# Reading an Interface: Mutations in a Minibinder Against a CYTH Domain

Target, a CYTH domain-containing protein from rosids: MEVEVKLRLPDSDSHQKLSIILSSFHTKTLIQENIFFDTTNSKLSSNFAALRLRFYNLDSYCILSLKAKPIMSDGISRVEEQEEPIDPKIGRMCVAEPGQLLGLLESSKIIQRVRREFGVGENEVLVCLGMFRNVRQVFDWKGLKLELDETIYDFGTSYEIECESKEPEKDKKLIEGLLKDNGIEFSYSEANKFAVFRSGKLPR
Starting binder, an 84-residue minibinder: LRELFAGYPDPERTVAAIYDFVRGLTNREYVVFRRLILQGPEGDGRPFIEAMAELAQLPPEEREAVKRRARRELREAARRAARQ

The predicted pose of the binder on its target:
Amino acid sequence: MEVEVKLRLPDSDSHQKLSIILSSFHTKTLIQENIFFDTTNSKLSSNFAALRLRFYNLDSYCILSLKAKPIMSDGISRVEEQEEPIDPKIGRMCVAEPGQLLGLLESSKIIQRVRREFGVGENEVLVCLGMFRNVRQVFDWKGLKLELDETIYDFGTSYEIECESKEPEKDKKLIEGLLKDNGIEFSYSEANKFAVFRSGKLPR
Amino acid sequence: LRELFAGYPDPERTVAAIYDFVRGLTNREYVVFRRLILQGPEGDGRPFIEAMAELAQLPPEEREAVKRRARRELREAARRAARQ
Repeated sequence: MEVEVKLRLPDSDSHQKLSIILSSFHTKTLIQENIFFDTTNSKLSSNFAALRLRFYNLDSYCILSLKAKPIMSDGISRVEEQEEPIDPKIGRMCVAEPGQLLGLLESSKIIQRVRREFGVGENEVLVCLGMFRNVRQVFDWKGLKLELDETIYDFGTSYEIECESKEPEKDKKLIEGLLKDNGIEFSYSEANKFAVFRSGKLPR
Repeated sequence: LRELFAGYPDPERTVAAIYDFVRGLTNREYVVFRRLILQGPEGDGRPFIEAMAELAQLPPEEREAVKRRARRELREAARRAARQ
């Protein structure tokens, strides 16, 4: 189970301001390319699951993930998550030929779960749902790993500050304090990035 | 990402130029751009990181020419679709 604080920033100016405020705590920046897959009749998404290949930093590494059973409440996200490292070259083959994905990754425990738990049969194939990109800045601030996101969808750009947390209510208040003390408006994220991507429109 | 460019003259500036370049493309432009830059003279996929490092060392005008080519190819594809 992954638990995160997720707060949405209203615009690029707010994102830039927060990036500057946190600059001395910066640890790394990640370029992420997120590509999603499902059956033609949406067996994963209709059961509240998302299958993703994410390429990091210009194909330097690739992660297959399955997220399931998401719950969002008051800026706190709870989701089941499995991740496996995948050779980036194999990952790109899956993107180019989505119908080959299940065969190319047949040894993956995630793919075995997809077949077993979501009933994806031997004769079924996956299709590509599309992609979105994310530029993630990571900061070590007051013992929290803060992730500041610029998410580039086909329909616009969204901004969020995220933090995985064992004490989400406490950490949410700390992050809200940081934003308020610096005059940065925010709202609670009501949809995860995959849900926004599938909706085709930015959150209000 | 910084350590991947430690062999280049100014790794911090190289990283910054790469981020600025990729952030300046729409997703559709990015897909076309990725295809264009990985089609070296040998025809095989060189590592994406190496291709981007070389791009980052070019004069700014040459970097912008790559963006213009990706945009031109997208416009041409849109014109072909409109005729159908």

CYTH domains are best known for binding negatively charged phosphate compounds. The site used here is mostly strand surface. Target residues Thr29, Ile31, Glu33, Met131, Arg133, Val135, Glu150 and Ile152 lie on strands, Asn57, Leu58, Asp59 and Asp154 on loops, and Arg92 on a helix. Greasy patches therefore sit beside charges of both signs.

In the starting model, the binder covers this site with its first loop and three helices. Helix 1 lies near Thr29, Ile31, Val135 and Glu150. Helix 2 reaches Glu33, Met131, Arg133 and Asp154, and helix 3 rests on Leu58.

Structures and binding effects alike are computed estimates, not laboratory measurements. Each variant is compared with the parent, the best-ranked design so far, and a variant that ranks better becomes the next parent.

## Leu1→His with Tyr19→Gln

What happens when two contacts near the edge of the site become more polar? In the parent, loop residue Leu1 packs against target Asn57. On helix 1, the Tyr19 side chain hydrogen-bonds to the backbone of Thr29 and packs on Thr29 and Ile31.

The pair is predicted to be deleterious, so the parent stays unchanged. His1 has no steady contact, and Gln19 rests on Val135 instead. Losing tyrosine's aromatic surface may contribute, but the two mutations cannot be separated.

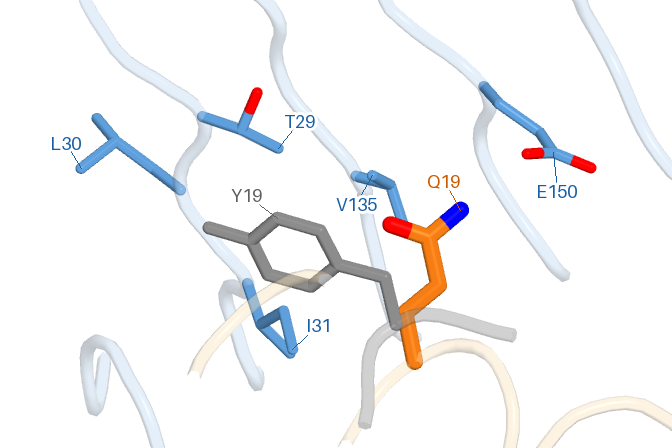
Tyr19→Gln near target residues Thr29, Ile31 and Val135, with the old side chain in gray, the new one in orange and the target in blue. Dashes in these pictures mark polar contacts in a single prediction; only those that persist from model to model count as bonds in the text.

## Ile18→Asp

Can a negative charge replace a greasy side chain on helix 1? Ile18 only grazes target Ile31 and Leu58.

This variant is predicted to be neutral, and the parent is kept. Asp18 has no steady contact, and the binder shifts. Val22 and Tyr30 now pack on Ile31, and Tyr30 also reaches Leu58, but Tyr30 loses its hydrogen bond to Glu33 and Arg34 its salt bridge with Asp59. These gains and losses may roughly cancel.

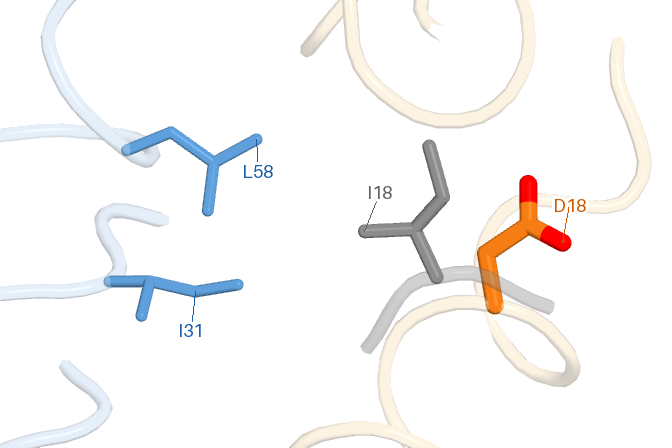
Ile18→Asp beside target residues Ile31 and Leu58.

## Tyr30→Asp

How much depends on the aromatic ring at position 30? From helix 2, Tyr30 hydrogen-bonds to target Glu33 and packs on Glu33 and Arg133.

The mutation is predicted to destabilize the complex strongly, and it is dropped. The variant's placement is too uncertain for its contacts to be read. A likely reason is that aspartate is small, lacks the ring, and brings a negative charge towards Glu33.

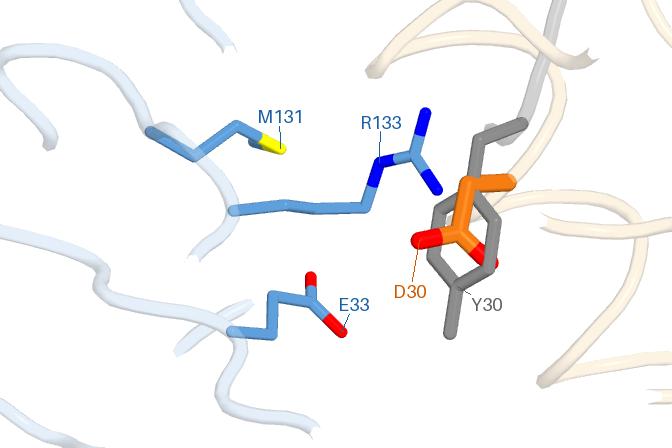
Tyr30→Asp with target residues Glu33, Met131 and Arg133.

## Leu1→Tyr with Arg23→Asn

Does a larger residue in the loop make up for a lost charge on helix 1? Leu1 packs on target Asn57, while Arg23 packs on Val135 and forms a salt bridge with Glu150.

Together the changes are predicted to be deleterious, leaving the parent in place. Tyr1 still packs on Asn57. Asn23 makes only slight contact with Arg133, Val135, Glu150 and Ile152, and being neutral it cannot form the salt bridge. That loss is a plausible cause, although Tyr1 may also play a part.

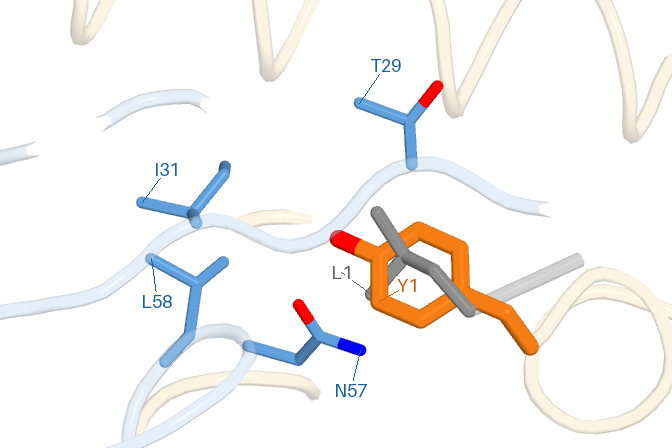
Leu1→Tyr near target residues Thr29, Ile31, Asn57 and Leu58.

## Arg23→Gly with Tyr30→Lys

Could a positive charge work at position 30 if the one at position 23 is removed? Arg23 packs on target Val135 and pairs with Glu150, while Tyr30 packs on Glu33 and Arg133 and hydrogen-bonds to Glu33.

The answer is a large predicted loss: the double variant is strongly deleterious and is not carried forward. The model gives no reliable placement, so no new contacts can be described. Glycine removes the charged partner of Glu150, and lysine lacks an aromatic ring. Either change could weaken the fit, and their shares are unknown.

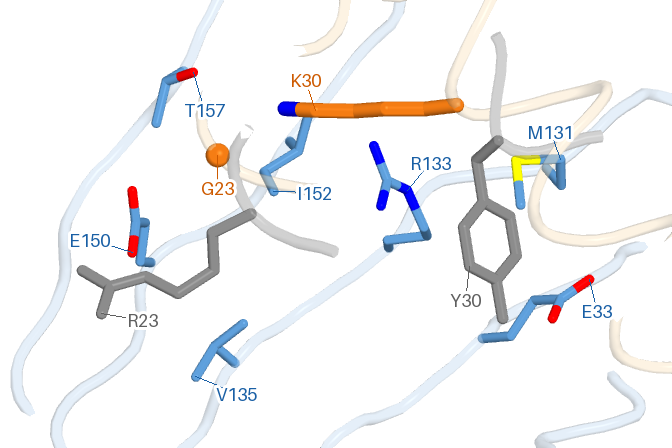
Tyr30→Lys and Arg23→Gly laid onto the earlier design's pose, with target residues including Glu33, Arg133, Val135 and Glu150.

## Val22→His

What can a polar ring do in the middle of helix 1? Val22 contacts target Arg133 through a backbone hydrogen bond, with no steady packing from its side chain.

This mutation is predicted to be beneficial, and the parent now carries His22. The backbone hydrogen bond remains, and the new side chain packs on Arg133, Val135 and Ile152. Elsewhere, Ile18 packs on Ile31 and Arg28 gains a salt bridge with Asp154, while Tyr30 loses its hydrogen bond to Glu33 and Phe48 its packing on Asp59. The larger side chain probably helps by covering more of the strand surface.

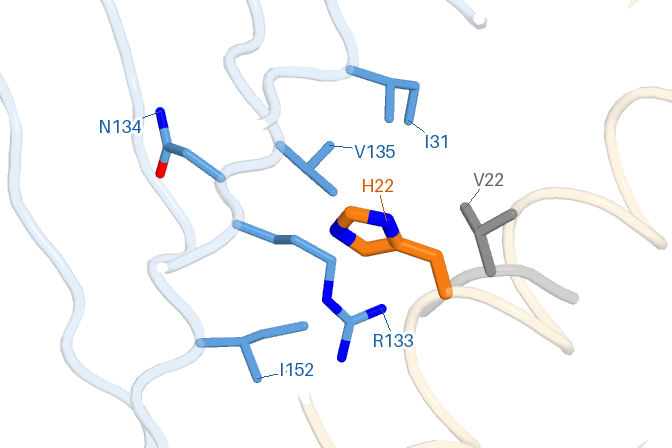
Val22→His among target residues Ile31, Arg133, Val135 and Ile152.

## Asn27→Leu

Would a greasy side chain suit the start of helix 2? Asn27 packs on target Met131, hydrogen-bonds to Arg133 and Asp154, and uses its side chain to hydrogen-bond to the backbone of Ile152.

The variant is predicted to be strongly deleterious, and Asn27 stays. Leu27 packs on Ile35, Gly130 and Met131 as the binder shifts, and Thr26 loses its backbone hydrogen bond to Arg133. Leucine's side chain cannot form hydrogen bonds, so the polar network around Asn27 probably matters more than the added greasy contact.

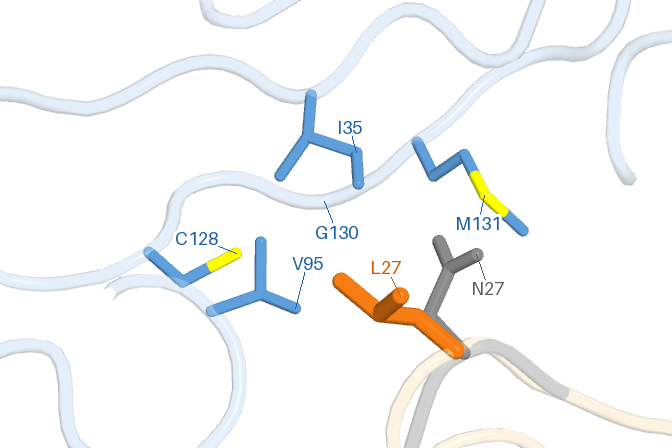
Asn27→Leu with the old binder laid onto the new pose, near target residues Ile35, Gly130 and Met131.

## Ile18→Phe with Tyr30→Phe

What if both positions carry a plain aromatic ring? Ile18 packs on target Ile31 and Leu58, and Tyr30 now packs on Glu33 and Arg133 without a hydrogen bond.

The pair is predicted to stabilize the complex, so both mutations join His22 in the parent. Phe18 keeps its two partners and Phe30 stays on Arg133. Leu4 and Phe5 now pack on Leu58 and Tyr19 on Val135, while Leu1 leaves Asn57 and Thr26 loses its backbone hydrogen bond to Arg133. Phe18's larger greasy surface may help, but the gain belongs to the pair.

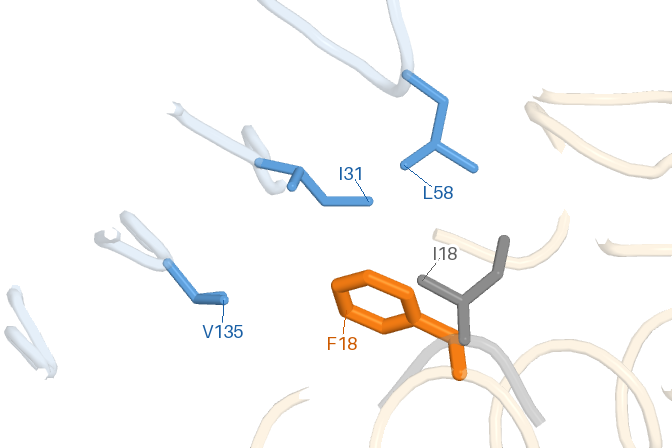
Ile18→Phe with target residues Ile31, Leu58 and Val135.

## Phe21→Val with Asn27→Leu

Does leucine at position 27 fare differently in the new parent, alongside a smaller residue at position 21? Phe21 has only slight contact with target Arg133. Asn27 still packs on Met131 and hydrogen-bonds to Arg133, Asp154 and the backbone of Ile152.

The combination is predicted to be strongly deleterious, and the parent stands. No trustworthy placement emerges. The lost hydrogen-bonding side chain at position 27 again offers a likely explanation, though Val21 may add to the harm.

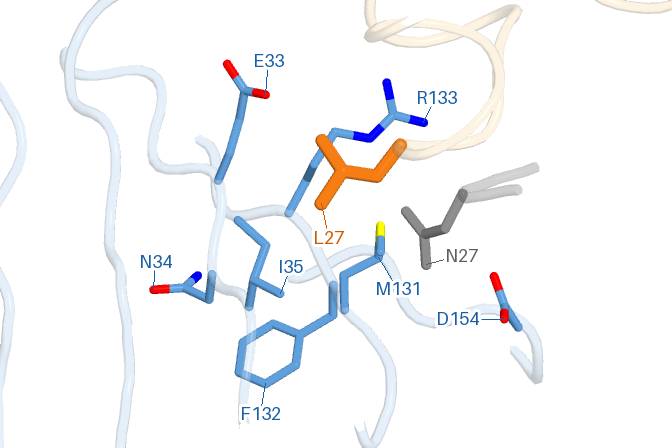
Asn27→Leu near target residues Glu33, Met131, Arg133 and Asp154.

## Thr26→Asn with Leu38→Gln

How sensitive are positions with little direct contact? Thr26 lies close to target Arg133 without firm packing, and Leu38 on helix 2 has no steady contact.

Here the prediction is neutral, and the parent is retained. Both new residues behave like the old ones. Nearby, Arg34 gains a salt bridge with Glu33 and Tyr19 packs on Ile31, while Leu1 leaves Thr29, Leu4 leaves Leu58 and Phe48 leaves Asp59. The direct contacts hardly change, which fits the result.

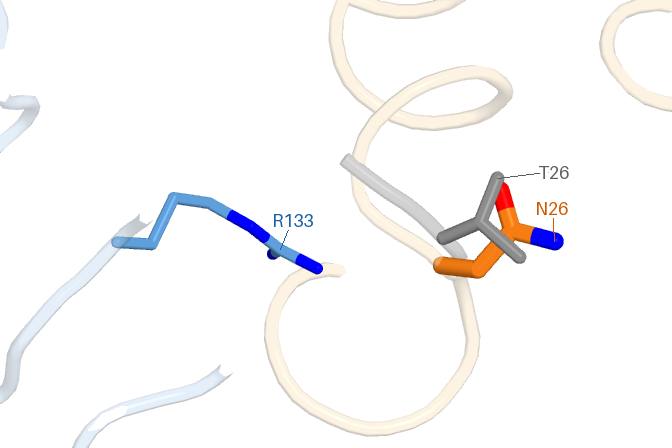
Thr26→Asn beside target residue Arg133.

## Phe5→Tyr with Phe48→Leu

Can the greasy cover over target Leu58 be rearranged? Phe5 in the loop packs on Leu58, and Phe48 on helix 3 packs on Leu58 and Asp59.

The two changes are predicted to destabilize the complex strongly, so neither is kept. Tyr5 and Leu48 both still pack on Leu58, but position 48 loses Asp59, Met52 loses Leu58 and His22 loses its side-chain hydrogen bond to Arg133. Arg34 gains a salt bridge with Glu33. The smaller, non-aromatic leucine may cover the site less well, but Tyr5 could share the blame.

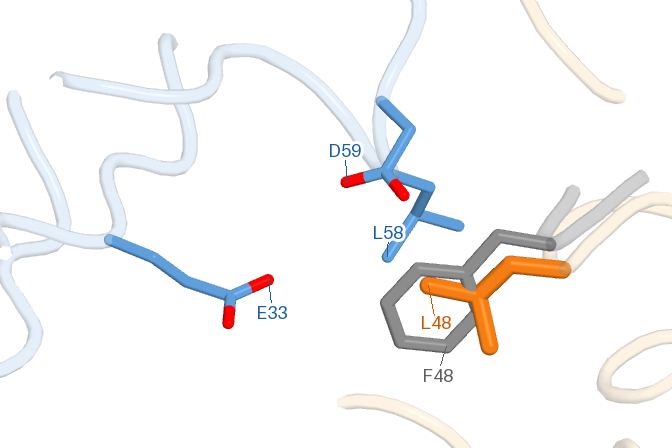
Phe48→Leu with target residues Glu33, Leu58 and Asp59.

## Ile37→Ala

Does trimming a helix 2 residue matter when it has no steady contact with the target? Ile37 is such a residue.

It does in the model: the variant is predicted to be deleterious, and Ile37 remains. Ala37 comes only slightly near Leu58. The binder shifts, Leu1 loses Thr29 and Ile31, and Leu4 loses Asn57, although Tyr19 regains Thr29 and Ile31. Direct contacts at position 37 do not explain the loss. The smaller side chain may support the binder's own fold less well.

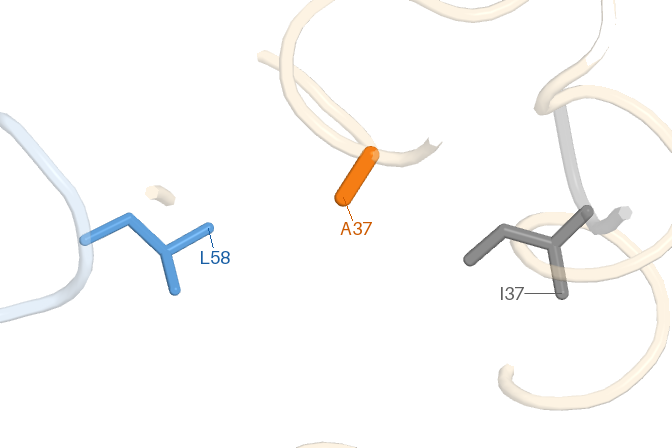
Ile37→Ala with the old binder laid onto the new pose, near target residue Leu58.

## Phe48→Lys

What if position 48 carries a positive charge close to target Asp59? Phe48 packs on both Leu58 and Asp59.

The mutation is predicted to be strongly deleterious, and the parent is unchanged. Lys48 finds no steady contact despite the nearby acid, and the shifted binder loses the contacts of Leu1 with Thr29 and Ile31. Lysine probably cannot replace phenylalanine's greasy, aromatic surface over Leu58.

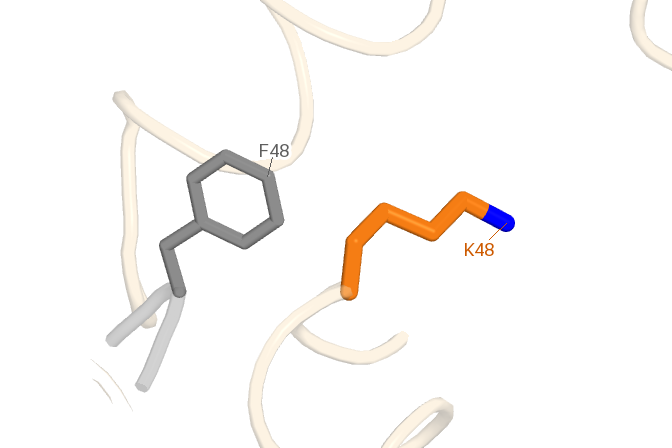
Phe48→Lys with the old binder laid onto the new pose and no target residue close enough to be drawn.

## His22→Ala with Glu50→Asp

How much of position 22's role lies in its side chain? His22 packs on target Arg133, Val135 and Ile152 and hydrogen-bonds to Arg133 through both its backbone and its side chain. Glu50 on helix 3 has no steady contact.

The pair is predicted to be deleterious, and His22 and Glu50 stay. Ala22 keeps only the backbone hydrogen bond, and Asp50 still touches nothing steadily. Losing the histidine ring is the likelier cause, though Asp50 is not ruled out.

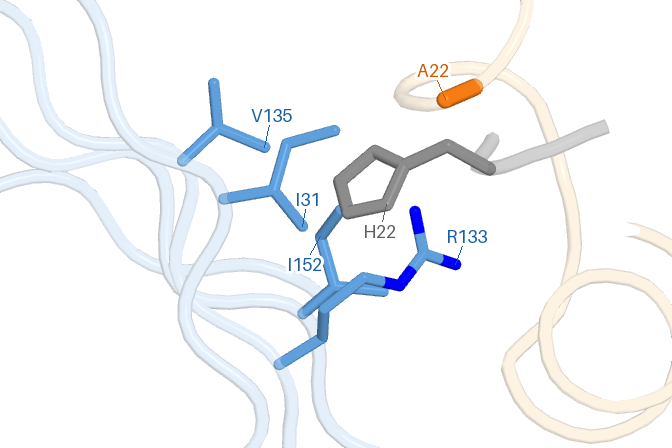
His22→Ala among target residues Ile31, Arg133, Val135 and Ile152.

## Leu4→Thr

Is a greasy residue needed at position 4 of the loop? Leu4 packs on target Asn57 and Leu58.

The swap is predicted to be neutral, and the parent keeps Leu4. Thr4 holds on to Asn57 but leaves Leu58. Leu1 moves from Thr29 to Asn57, Tyr19 gains Ile31, and His22 loses its side-chain hydrogen bond to Arg133 and its packing on Val135. Neighboring greasy residues may still cover Leu58 well enough.

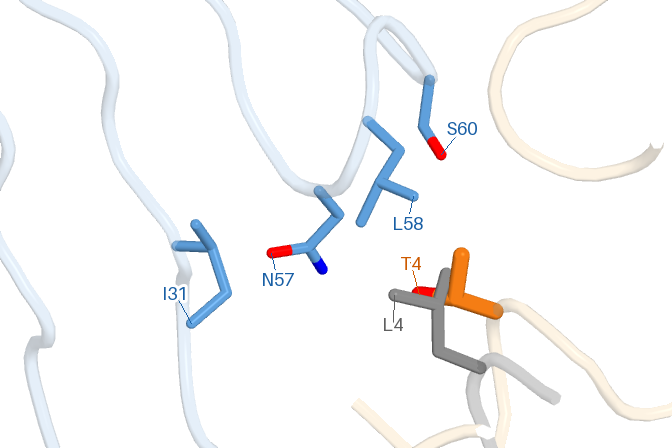
Leu4→Thr near target residues Ile31, Asn57, Leu58 and Ser60.

## Leu1→Gln

Can the first residue be polar, now that it sits elsewhere? In this parent, Leu1 packs on target Thr29 and Ile31.

The variant is predicted to be strongly deleterious, so Leu1 is retained. Gln1 makes no steady contact, and His22 loses its side-chain hydrogen bond to Arg133. A polar amide is probably a poor match for greasy Ile31.

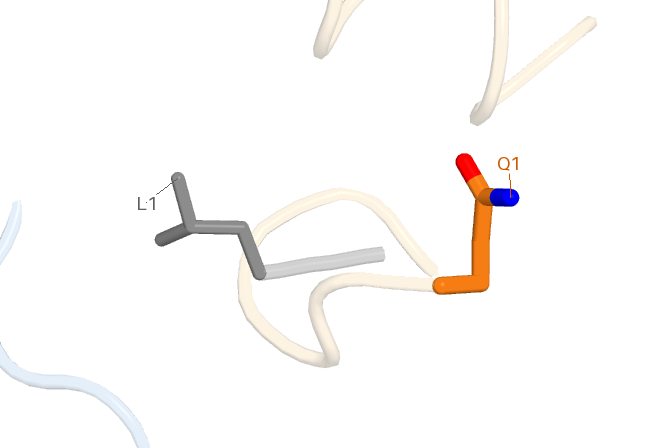
Leu1→Gln with the old binder laid onto the new pose and no target residue close enough to be drawn.

## Leu1→Val with Leu25→His

Would a smaller greasy residue serve at position 1, with histidine at position 25? Leu1 packs on target Thr29 and Ile31, while Leu25 makes a backbone hydrogen bond to Arg133.

Together they are predicted to be strongly deleterious, and neither is adopted. Val1 keeps Thr29 but not Ile31, and His25 preserves the backbone hydrogen bond. Phe18 leaves Leu58, and Leu4 exchanges Leu58 for Ile31. Valine's shorter side chain may reach too little, but the effect of His25 remains unresolved.

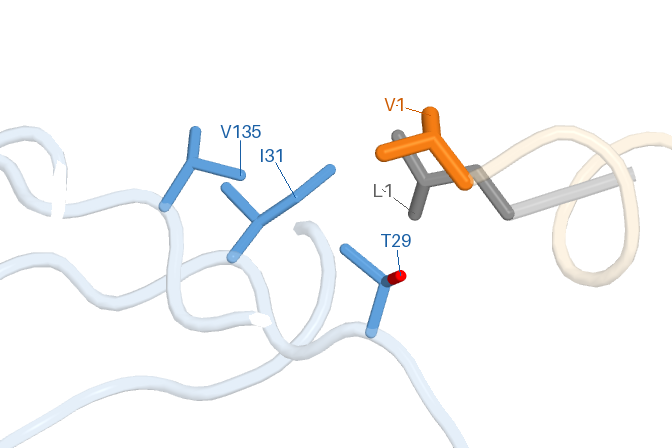
Leu1→Val with target residues Thr29, Ile31 and Val135.

## The best-ranked design

The overall best is the parent carrying Val22→His, Ile18→Phe and Tyr30→Phe. It is predicted to be far better than the starting binder, with a confidently modeled interface.

Final binder: LRELFAGYPDPERTVAAFYDFHRGLTNREFVVFRRLILQGPEGDGRPFIEAMAELAQLPPEEREAVKRRARRELREAARRAARQ

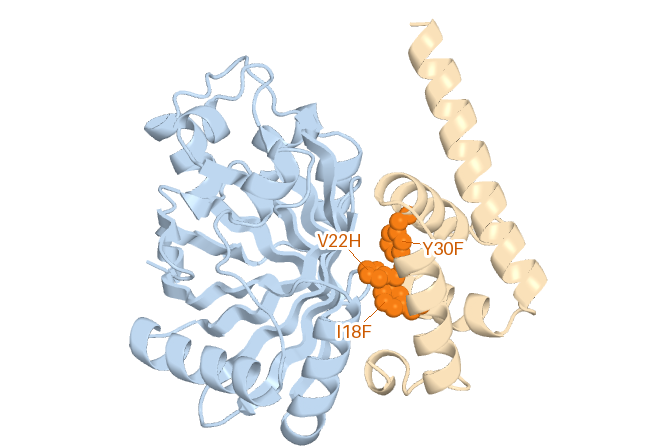
The whole final complex, with the target in pale blue, the binder in pale orange and the side chains that differ from the start as orange spheres.

## What this target wants from a binder

The predictions favor greasy cover over target Ile31 and Leu58. Phe48 looks central, since lysine alone is strongly deleterious there and leucine fails in a pair. Leu1 is also favored: glutamine alone fails, while histidine, tyrosine and valine were tried only alongside other changes. Phe18 is part of a beneficial pair, yet aspartate was neutral there in the starting design, so a greasy residue is not a strict need. Position 4 tolerates threonine.

Around Arg133, the predictions favor specific polar contacts combined with aromatic cover. Asn27 should keep its hydrogen-bonding side chain, since leucine fails both alone and in a pair. Histidine is better than valine at position 22, and alanine looks poor, though it was tested with a second change. Position 30 favors an aromatic ring: aspartate fails alone, lysine fails in a pair, and phenylalanine belongs to the beneficial pair.

Arg23 offers a sensible charge match for Glu150, but both of its replacements came with other mutations. The same doubt applies to Tyr19. Finally, Ile37 is a reminder to be careful with residues that do not touch the target, because trimming one can still carry a predicted cost.